A lone lysine stands out among the aspartates and glutamate that dominate this site on a minor capsid protein from Bacillales. The binder is an antibody Fv, with its heavy chain (HC) and light chain (LC) each numbered sequentially. Nothing here is assayed: structures and effects on binding are all model predictions.

Target sequence: MPSDFIDDMANHLEAKFTLFDSFSVDVLPEDLNAITIRRTPAAPLERYLDDSRDWIIAFQILVKHQNQGQAIDTMNQLTIYLDELGPNAVTSADGSYQFIKSEIYTMPLLVEKDSRGSYIYSALFNATITKN

Starting Fv: VH: EVQLVQSGAEVKKPGASVKVSCKASGYTYKIRIIHWVRQAPGQGLEWIGGIRIRTGKAKYRRKFQGRVTMTADTSTSTVYMELSSLRSEDTAVYYCTRLAIGKSSERKNYWGQGTLVTVSS VL: DVQVTQSPSSLSASVGDRVTITCRSSQSLEDSDGDIYLSWYLHKPGKAPQLLIYGASNRASGVPDRFSGSGSGTDFTLTISSLQPEDFATYYCLQTKNLPYTFGQGTKVEIK

Predicted complex (target, then binder):
């Protein structure tokens, strides 16, 4: 399993957008404004008789912001970009895989407004990679 | 706000090793990669390598491969760079940094204060 | 490795002068979306480097308007429209498209 994919995707998104914060991995911080990327349970793996090395990596982005418009705008920009993102757009830092595509799985949804007044949006994505 | 605080100056003899630390404070979960850059007296800036804190995986410029080792201790939010087989040419100020890449500079470029390493016989 | 070459290596100028520093890369620093992985840094003795320009042309927060960056592909320019006494420093370009990341050799700007 390519352990670096989530870091590679986070680095890529940070290079492509001027975001209000850097991505944290796995844990949504206590900060009032934060962005998180983490893996989620994937659908069953697709495999081919020819020893296909294709994998589906499911991941989630969470955007938390005190300003609801900022949370929505940030999430929408990321979602539009990630939907139908094409081959080799994300570079594997250690060369363990080739990125094939990403696509939205679940449209942005408000998960909650937390006790401190921050709005939290979630979207789910699938990335397809070929293992080297 | 993130601060990178490095260990103090070092004086070493040729052939020895030095280990420089870089402690992150503030929102350390926002720093996923730390790079090391040095400047020898009268010379320009030189990238040495970088380390991914979460996985501990590092990449080094080829001229340092075999002499440099970068490690991370997530429990103390500290990254280390060890340079072995020191030569006089390794006399430099060493910086740890989070470099701006692409459009990400809005989140502020962070640099440690620098660590002077002097290699003399 | 991507080579990055700055010119000039040094220059002397008066307060108020327009200063231009160039940076040339051995490979294109653009990706397929047109994003550019070239930055400019200011470095003064005894201080950490300071980011001036990212993405070839974007001014970092807090950087005065007299600093501007331009260029694409392999050729890039840092311009100081009206040199000030505090601009005495060494300037570096940095490419971050391909590992290893590489700095230009630096341009020392001296105020007469």
């Amino acid at each position: 399993m390519p352990s670096d994919f989530i870091d590679d995707m986070a680095n890529h998104l940070e290079a492509k957008f001027t975001l209000f914060d850097s991505f944290s991995v796995d844990v949504l911080p206590e900060d009032l404004n934060a962005i998180t990327i983490r893996r989620t349970p994937a659908a069953p793996l697709e495999r081919y008789l020819d020893d296909s090395r294709d994998w589906i990596i499911a991941f989630q982005i969470l955007v938390k912001h005190q300003n609801q418009g900022q949370a929505i705008d940030t999430m929408n920009q990321l979602t539009i970009y990630l939907d139908e993102l094409g081959p080799n757009a994300v570079t594997s830092a250690d060369g363990s895989y080739q990125f094939i595509k990403s696509e939205i799985y679940t449209m942005p949804l408000l998960v909650e407004k937390d006790s401190r007044g921050s709005y939290i949006y979630s979207a789910l994505f699938n990335a397809t990679i070929t293992k080297n | 706000e993130v601060q990178l605080v490095q260990s103090g100056a070092e004086v070493k003899k040729p052939g020895a090793s030095v280990k420089v630390s870089c402690k992150a404070s503030g929102y350390t979960y926002k720093i996923r990669i730390i790079h090391w850059v040095r400047q020898a007296p009268g010379q320009g800036l030189e990238w040495i390598g970088g380390i991914r804190i979460r996985t501990g995986k590092a990449k080094y410029r080829r001229k340092f491969q075999g002499r440099v080792t970068m490690t991370a201790d997530t429990s103390t939010s500290t990254v280390y760079m060890e340079l072995s087989s020191l030569r006089s040419e390794d006399t430099a100020v060493y910086y740890c940094t989070r470099l701006a890449i692409g459009k990400s500079s809005e989140r502020k470029n962070y640099w440690g204060q620098g660590t002077l390493v002097t290699v003399s016989s | 490795d991507v080579q990055v070459t700055q010119s000039p290596s040094s220059l002397s100028a008066s307060v108020g002068d327009r200063v231009t520093i160039t940076c040339r890369s051995s490979q294109s620093l653009e990706d397929s979306d047109g994003d550019i992985y070239l930055s400019w840094y200011l470095h003064k003795p005894g201080k950490a480097p300071q980011l001036l320009i990212y993405g070839a042309s974007n001014r970092a927060s807090g950087v005065p308007d007299r600093f501007s960056g331009s260029g694409s592909g392999t050729d890039f320019t840092l311009t100081i429209s009206s040199l000030q006494p505090e601009d005495f420093a060494t300037y570096y370009c940095l490419q971050t498209k391909n590992l290893p990341y590489t700095f230009g050799q630096g341009t020392k700007v001296e105020i007469k």

That lysine, target K16, sits on a helix and forms salt bridges with LC D31, D33 and D35 of CDR-L1. CDR-H3 follows the target backbone from E14 to F20, CDR-H2 meets the acidic stretch around target D4, D7 and D8, and CDR-H1 reaches from target N11 to D31. Each trial mutates the best design so far, called the reference.

In trial 1, HC E106->R + LC D35->K appears to disfavor binding strongly in the model. The variant cannot be placed reliably on the target. HC E106 has no stable contact to lose, but LC D35 pairs with target K16, so a lysine there plausibly turns attraction into repulsion. The charge reversals are not tested separately.

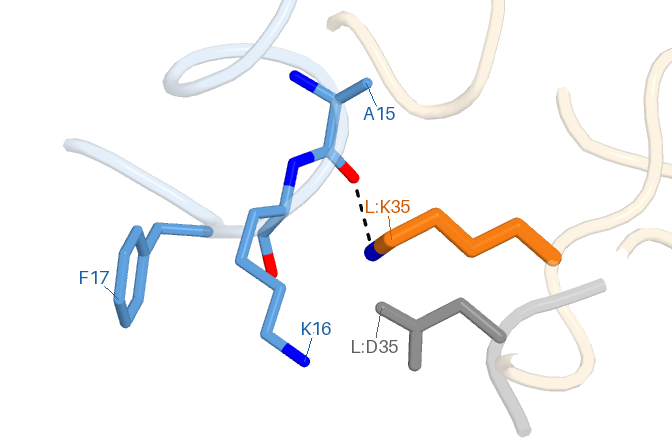
LC D35->K beside target A15, K16 and F17, with the old side chain gray, the new one orange and target residues blue. Only one of the repeated predictions is pictured each time, with dashes for its possible hydrogen bonds; only those that persist from model to model count as bonds in the text.

One would expect the trial 2 variant, HC Y29->I + HC K103->E, to bind far more weakly than the reference. HC Y29 rests against target S24 and P29 and hydrogen-bonds to target D31. HC K103 lies along target K16 and F17, while its backbone bonds to target A15 and T18. No convincing complex emerges, and either mutation could be responsible.

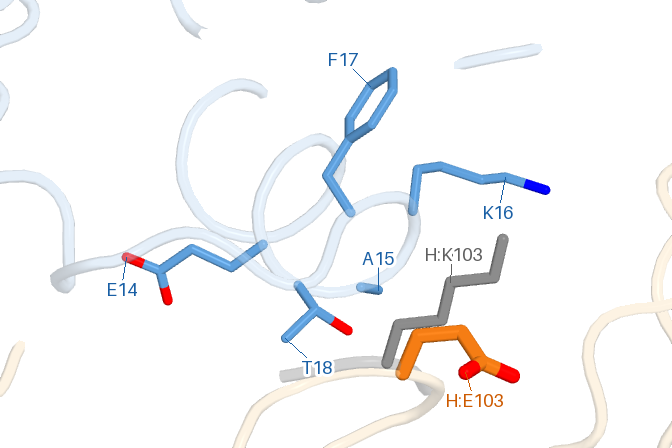
HC K103->E with target residues E14 through T18.

In silico, HC K103->G, trial 3, should lower affinity sharply. The binding mode is again uncertain, this time from a single mutation. Glycine can still make backbone hydrogen bonds, so the likelier costs are lost side-chain packing on target K16 and F17 and a floppier CDR-H3.

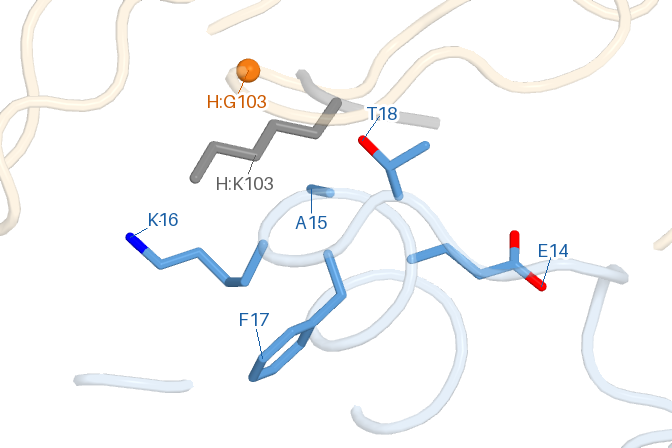
HC K103->G, laid onto the reference pose, with target E14 through T18.

The trial 4 binder, with HC I101->E + LC D31->A, should bind much less avidly than the reference. Alanine removes a salt bridge to target K16, and glutamate brings negative charge to a position that grazes target E14 and A15. Both could hurt, but there is no dependable structure to consult.

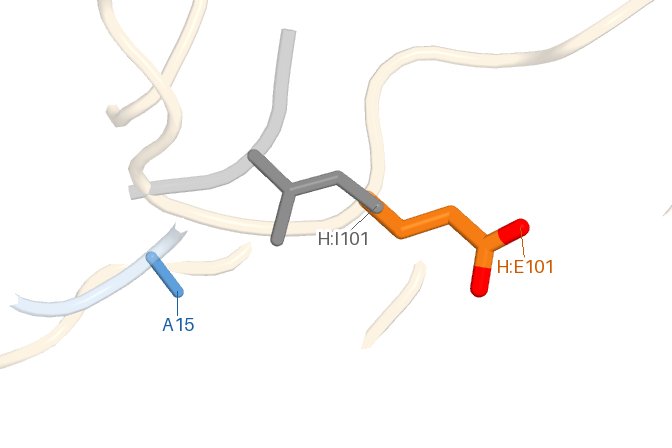
HC I101->E next to target A15.

For LC D33->M, trial 5, predicted binding is much lower. The aspartate lies against target K16 and pairs with its charge, whereas the methionine variant finds no clear binding mode. This suggests that the position needs an acid, and that the neighboring LC aspartates cannot cover for its loss.

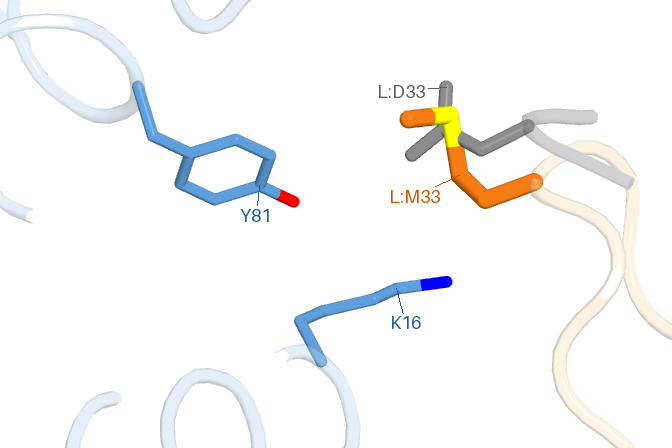
LC D33->M with target K16 and Y81.

In trial 6, HC A100->G + LC K97->L appears to favor binding in the model. Neither position, in CDR-H3 and CDR-L3 respectively, holds a lasting target contact before or after. Elsewhere, HC R52 and S104 gain hydrogen bonds to the backbone of target D4 and E14 respectively, and HC K103 loses its bond to target T18. The benefit may be indirect, through loop shape. Both mutations enter the reference.

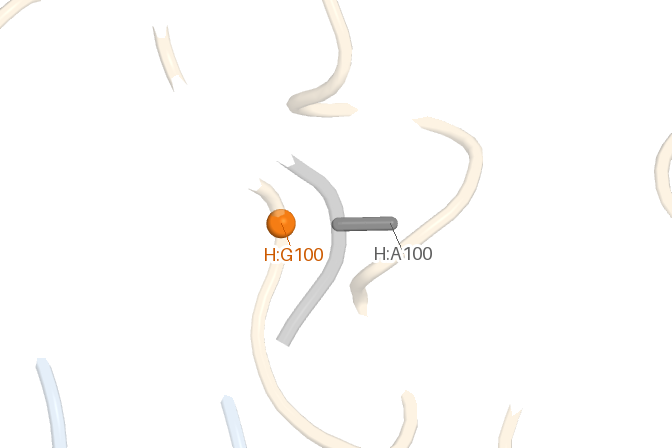
HC A100->G, with no target residue near enough to draw.

One would expect HC S104->R, trial 7, to bind far more weakly than the new reference. The serine nestles against target E14 and hydrogen-bonds to the backbone of target E14 and F17. Arginine yields no trustworthy complex, probably because it is too long for such a close approach.

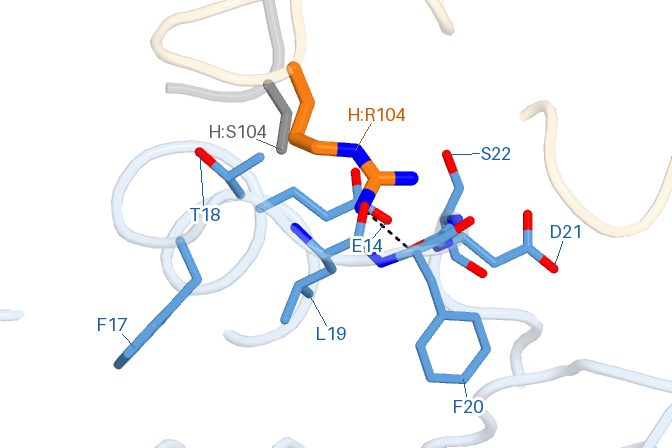
HC S104->R with target E14 and F17 through S22.

Binding is computed in trial 8 for HC K57->R + HC K103->G, which hurts it badly. At HC 57, arginine keeps the hydrogen bond to target S3, touches target M1 and moves the salt bridge from target D94 to D4. Glycine gives up the hold on target A15, K16 and F17, and HC S104 slips from target E14 toward A15. Given trial 3, the glycine is the likelier cause.

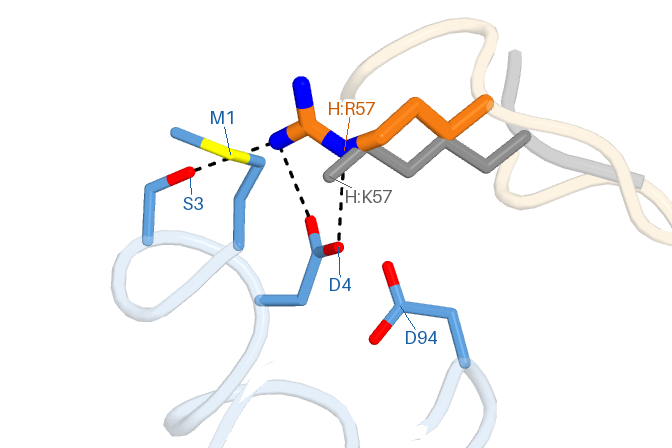
HC K57->R among target M1, S3, D4 and D94.

In silico, HC R107->W + LC D33->E, trial 9, should raise affinity. Tryptophan trades arginine's bonds to the backbone of target L19 and F20 for broad contact with target E14, T18, L19, D21 and S22. The longer glutamate keeps the salt bridge to target K16 and also reaches target Y81, adding packing and a hydrogen bond. HC S104 loses some hydrogen bonding. Either mutation could supply the gain, and both are carried forward.

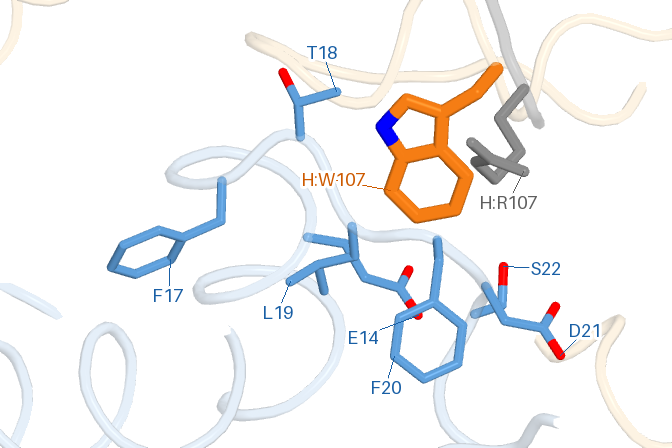
HC R107->W with target E14 and F17 through S22.

The trial 10 binder, with HC R98->T + LC D31->E, is expected to bind much less avidly than the reference. Glutamate preserves the salt bridge to target K16, but threonine loses the arginine's hydrogen bond to target S22, and HC W107 comes away from target L19. Losing a long, basic side chain near an acidic surface seems the better explanation, though it is not isolated.

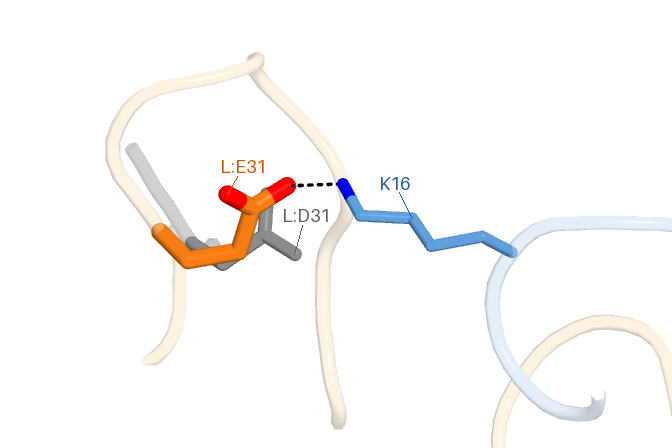
LC D31->E beside target K16.

For HC R54->N + HC W107->Y, trial 11, modelled binding is lower. HC R54 forms a salt bridge with target D7, bonds to the backbone of target S3 and leans on target V25, while asparagine offers only a hydrogen bond to target D7. Tyrosine retains just target D21 from the tryptophan's footprint. Both losses may contribute.

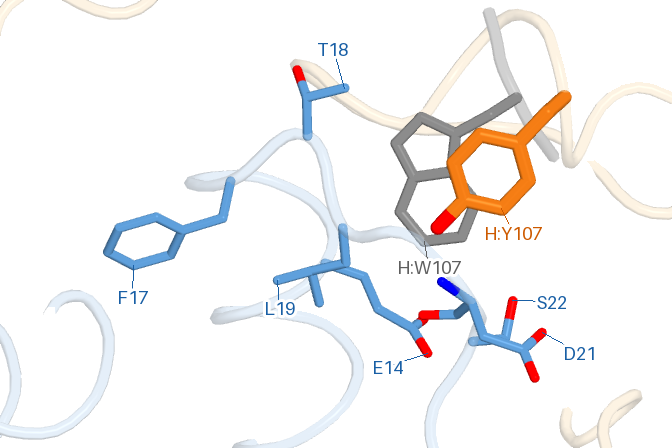
HC W107->Y with target E14, T18, L19, D21 and S22.

Taken on its own in trial 12, HC I33->E appears to favor binding in the model. The CDR-H1 isoleucine only brushes target N11, whereas glutamate hydrogen-bonds to it, and HC S104 regains its bonds to the backbone of target E14 and F17. A polar acceptor seems to suit the asparagine's amide better than a hydrocarbon does. This variant becomes the reference.

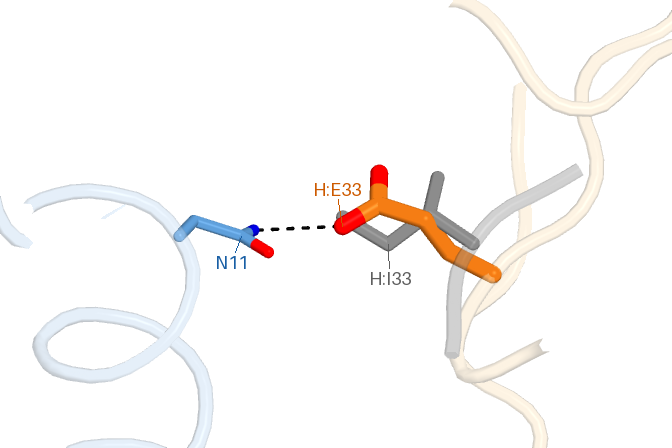
HC I33->E next to target N11.

One would expect the trial 13 variant, HC R32->P + LC N58->T, to bind more weakly than the reference. HC R32 links the target's helix and loop, pairing with target E14 and hydrogen-bonding to target N11 and the F23 backbone. Proline does none of this. LC 58 stays off the interface with either residue, so the proline probably accounts for the drop.

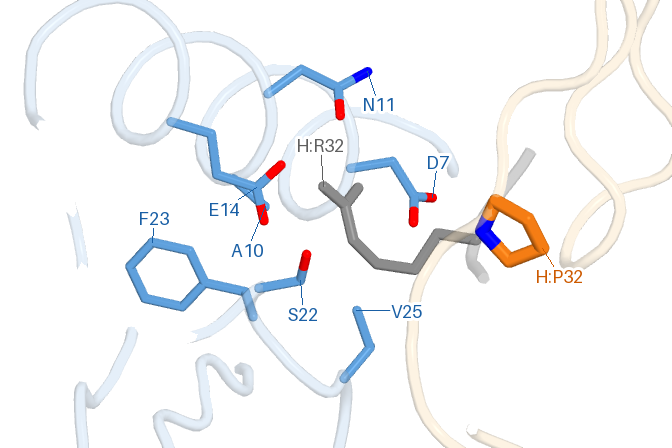
HC R32->P with target residues including A10, N11, E14 and F23.

Binding is computed in trial 14 for HC R52->L + HC S104->K, which hurts it severely. No reliable docking results. Leucine cannot replace the arginine's salt bridges to target D4 and D8, and lysine, like arginine in trial 7, puts a long side chain where serine sits close to the target backbone.

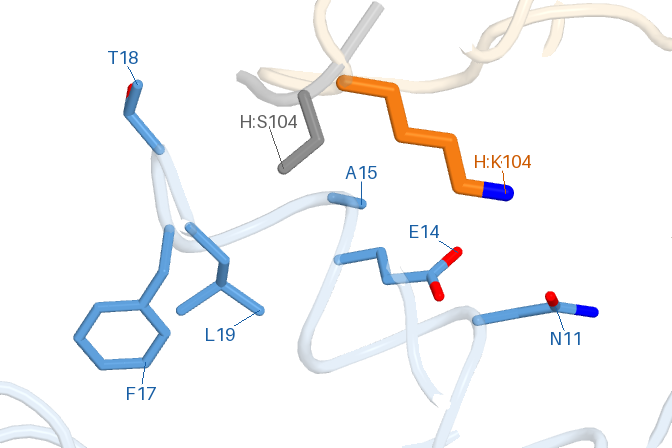
HC S104->K with target N11, E14, A15 and F17 through L19.

In silico, HC Y27->N + HC W107->N, trial 15, should leave affinity about the same. HC 27 only skims target D31 either way. In the current reference, HC W107 hydrogen-bonds to the backbone of target L19 and covers target D21 and S22. Asparagine keeps the bond without the packing, suggesting that the large ring is dispensable here. The reference is unchanged.

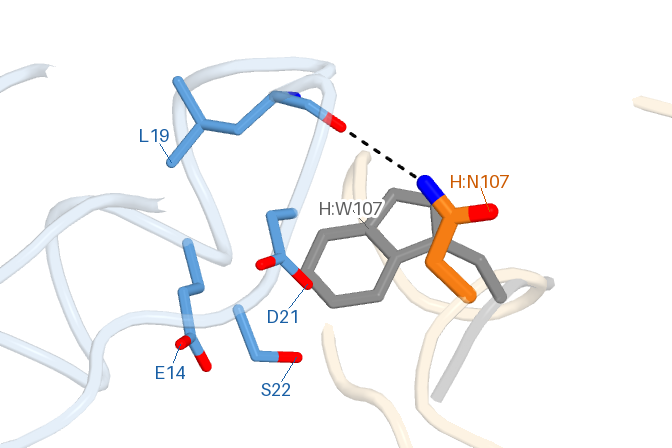
HC W107->N with target E14, L19, D21 and S22.

The trial 16 binder, with HC K30->R + HC S104->R, is predicted to bind less avidly than the reference. At HC 30, arginine keeps the contacts with target D21 and S22 and adds a salt bridge to target D31. At HC 104, it loses the bonds to target E14 and F17, and HC K103 and K108 lose packing too. That disturbance of CDR-H3 probably outweighs any gain.

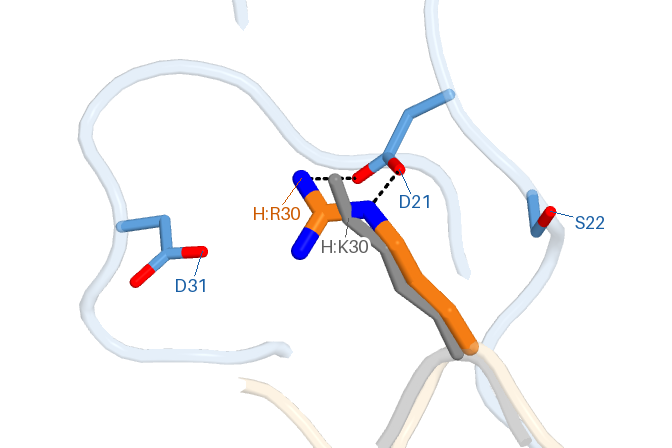
HC K30->R with target D21, S22 and D31.

The best design overall is the trial 12 variant, carrying HC I33->E + HC A100->G + HC R107->W + LC D33->E + LC K97->L. It is predicted to bind far better than the starting Fv, with a confidently modelled interface.

Final Fv: VH: EVQLVQSGAEVKKPGASVKVSCKASGYTYKIREIHWVRQAPGQGLEWIGGIRIRTGKAKYRRKFQGRVTMTADTSTSTVYMELSSLRSEDTAVYYCTRLGIGKSSEWKNYWGQGTLVTVSS VL: DVQVTQSPSSLSASVGDRVTITCRSSQSLEDSEGDIYLSWYLHKPGKAPQLLIYGASNRASGVPDRFSGSGSGTDFTLTISSLQPEDFATYYCLQTLNLPYTFGQGTKVEIK

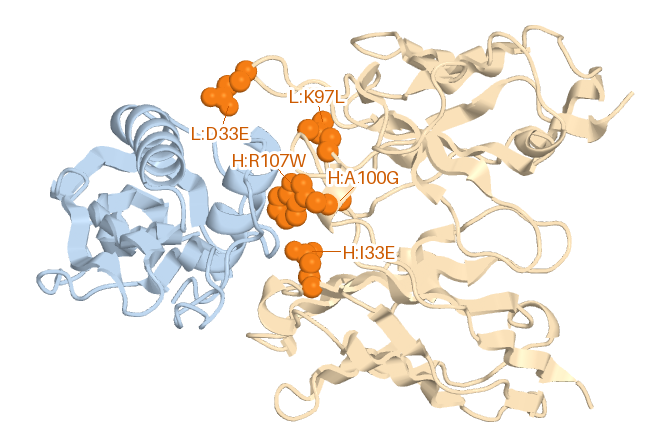
The whole final complex, with the target pale blue, the binder pale orange and side chains that differ from the start as orange spheres.

The predictions favor a binder that answers the target's charges locally. Target K16 calls for acids at LC 31, 33 and 35, most clearly at LC 33, where glutamate also reaches target Y81. The acidic surface calls for basic side chains: HC R52 and R54 toward target D4, D7 and D8, HC R32 and R98 toward target E14, and HC K30 toward target D21, although these are only tested in paired mutations. Target N11 prefers glutamate to isoleucine at HC 33.

In CDR-H3, the predictions favor lysine at HC 103 lying along target K16 and F17, and a small serine at HC 104 bonding to the target backbone. HC 107 looks more permissive, with tryptophan or asparagine bonding to target L19. The changes to avoid are neutralizing or reversing the CDR-L1 acids, removing the arginines that face target acids, placing glycine or glutamate at HC 103, and crowding HC 104 with a long basic side chain.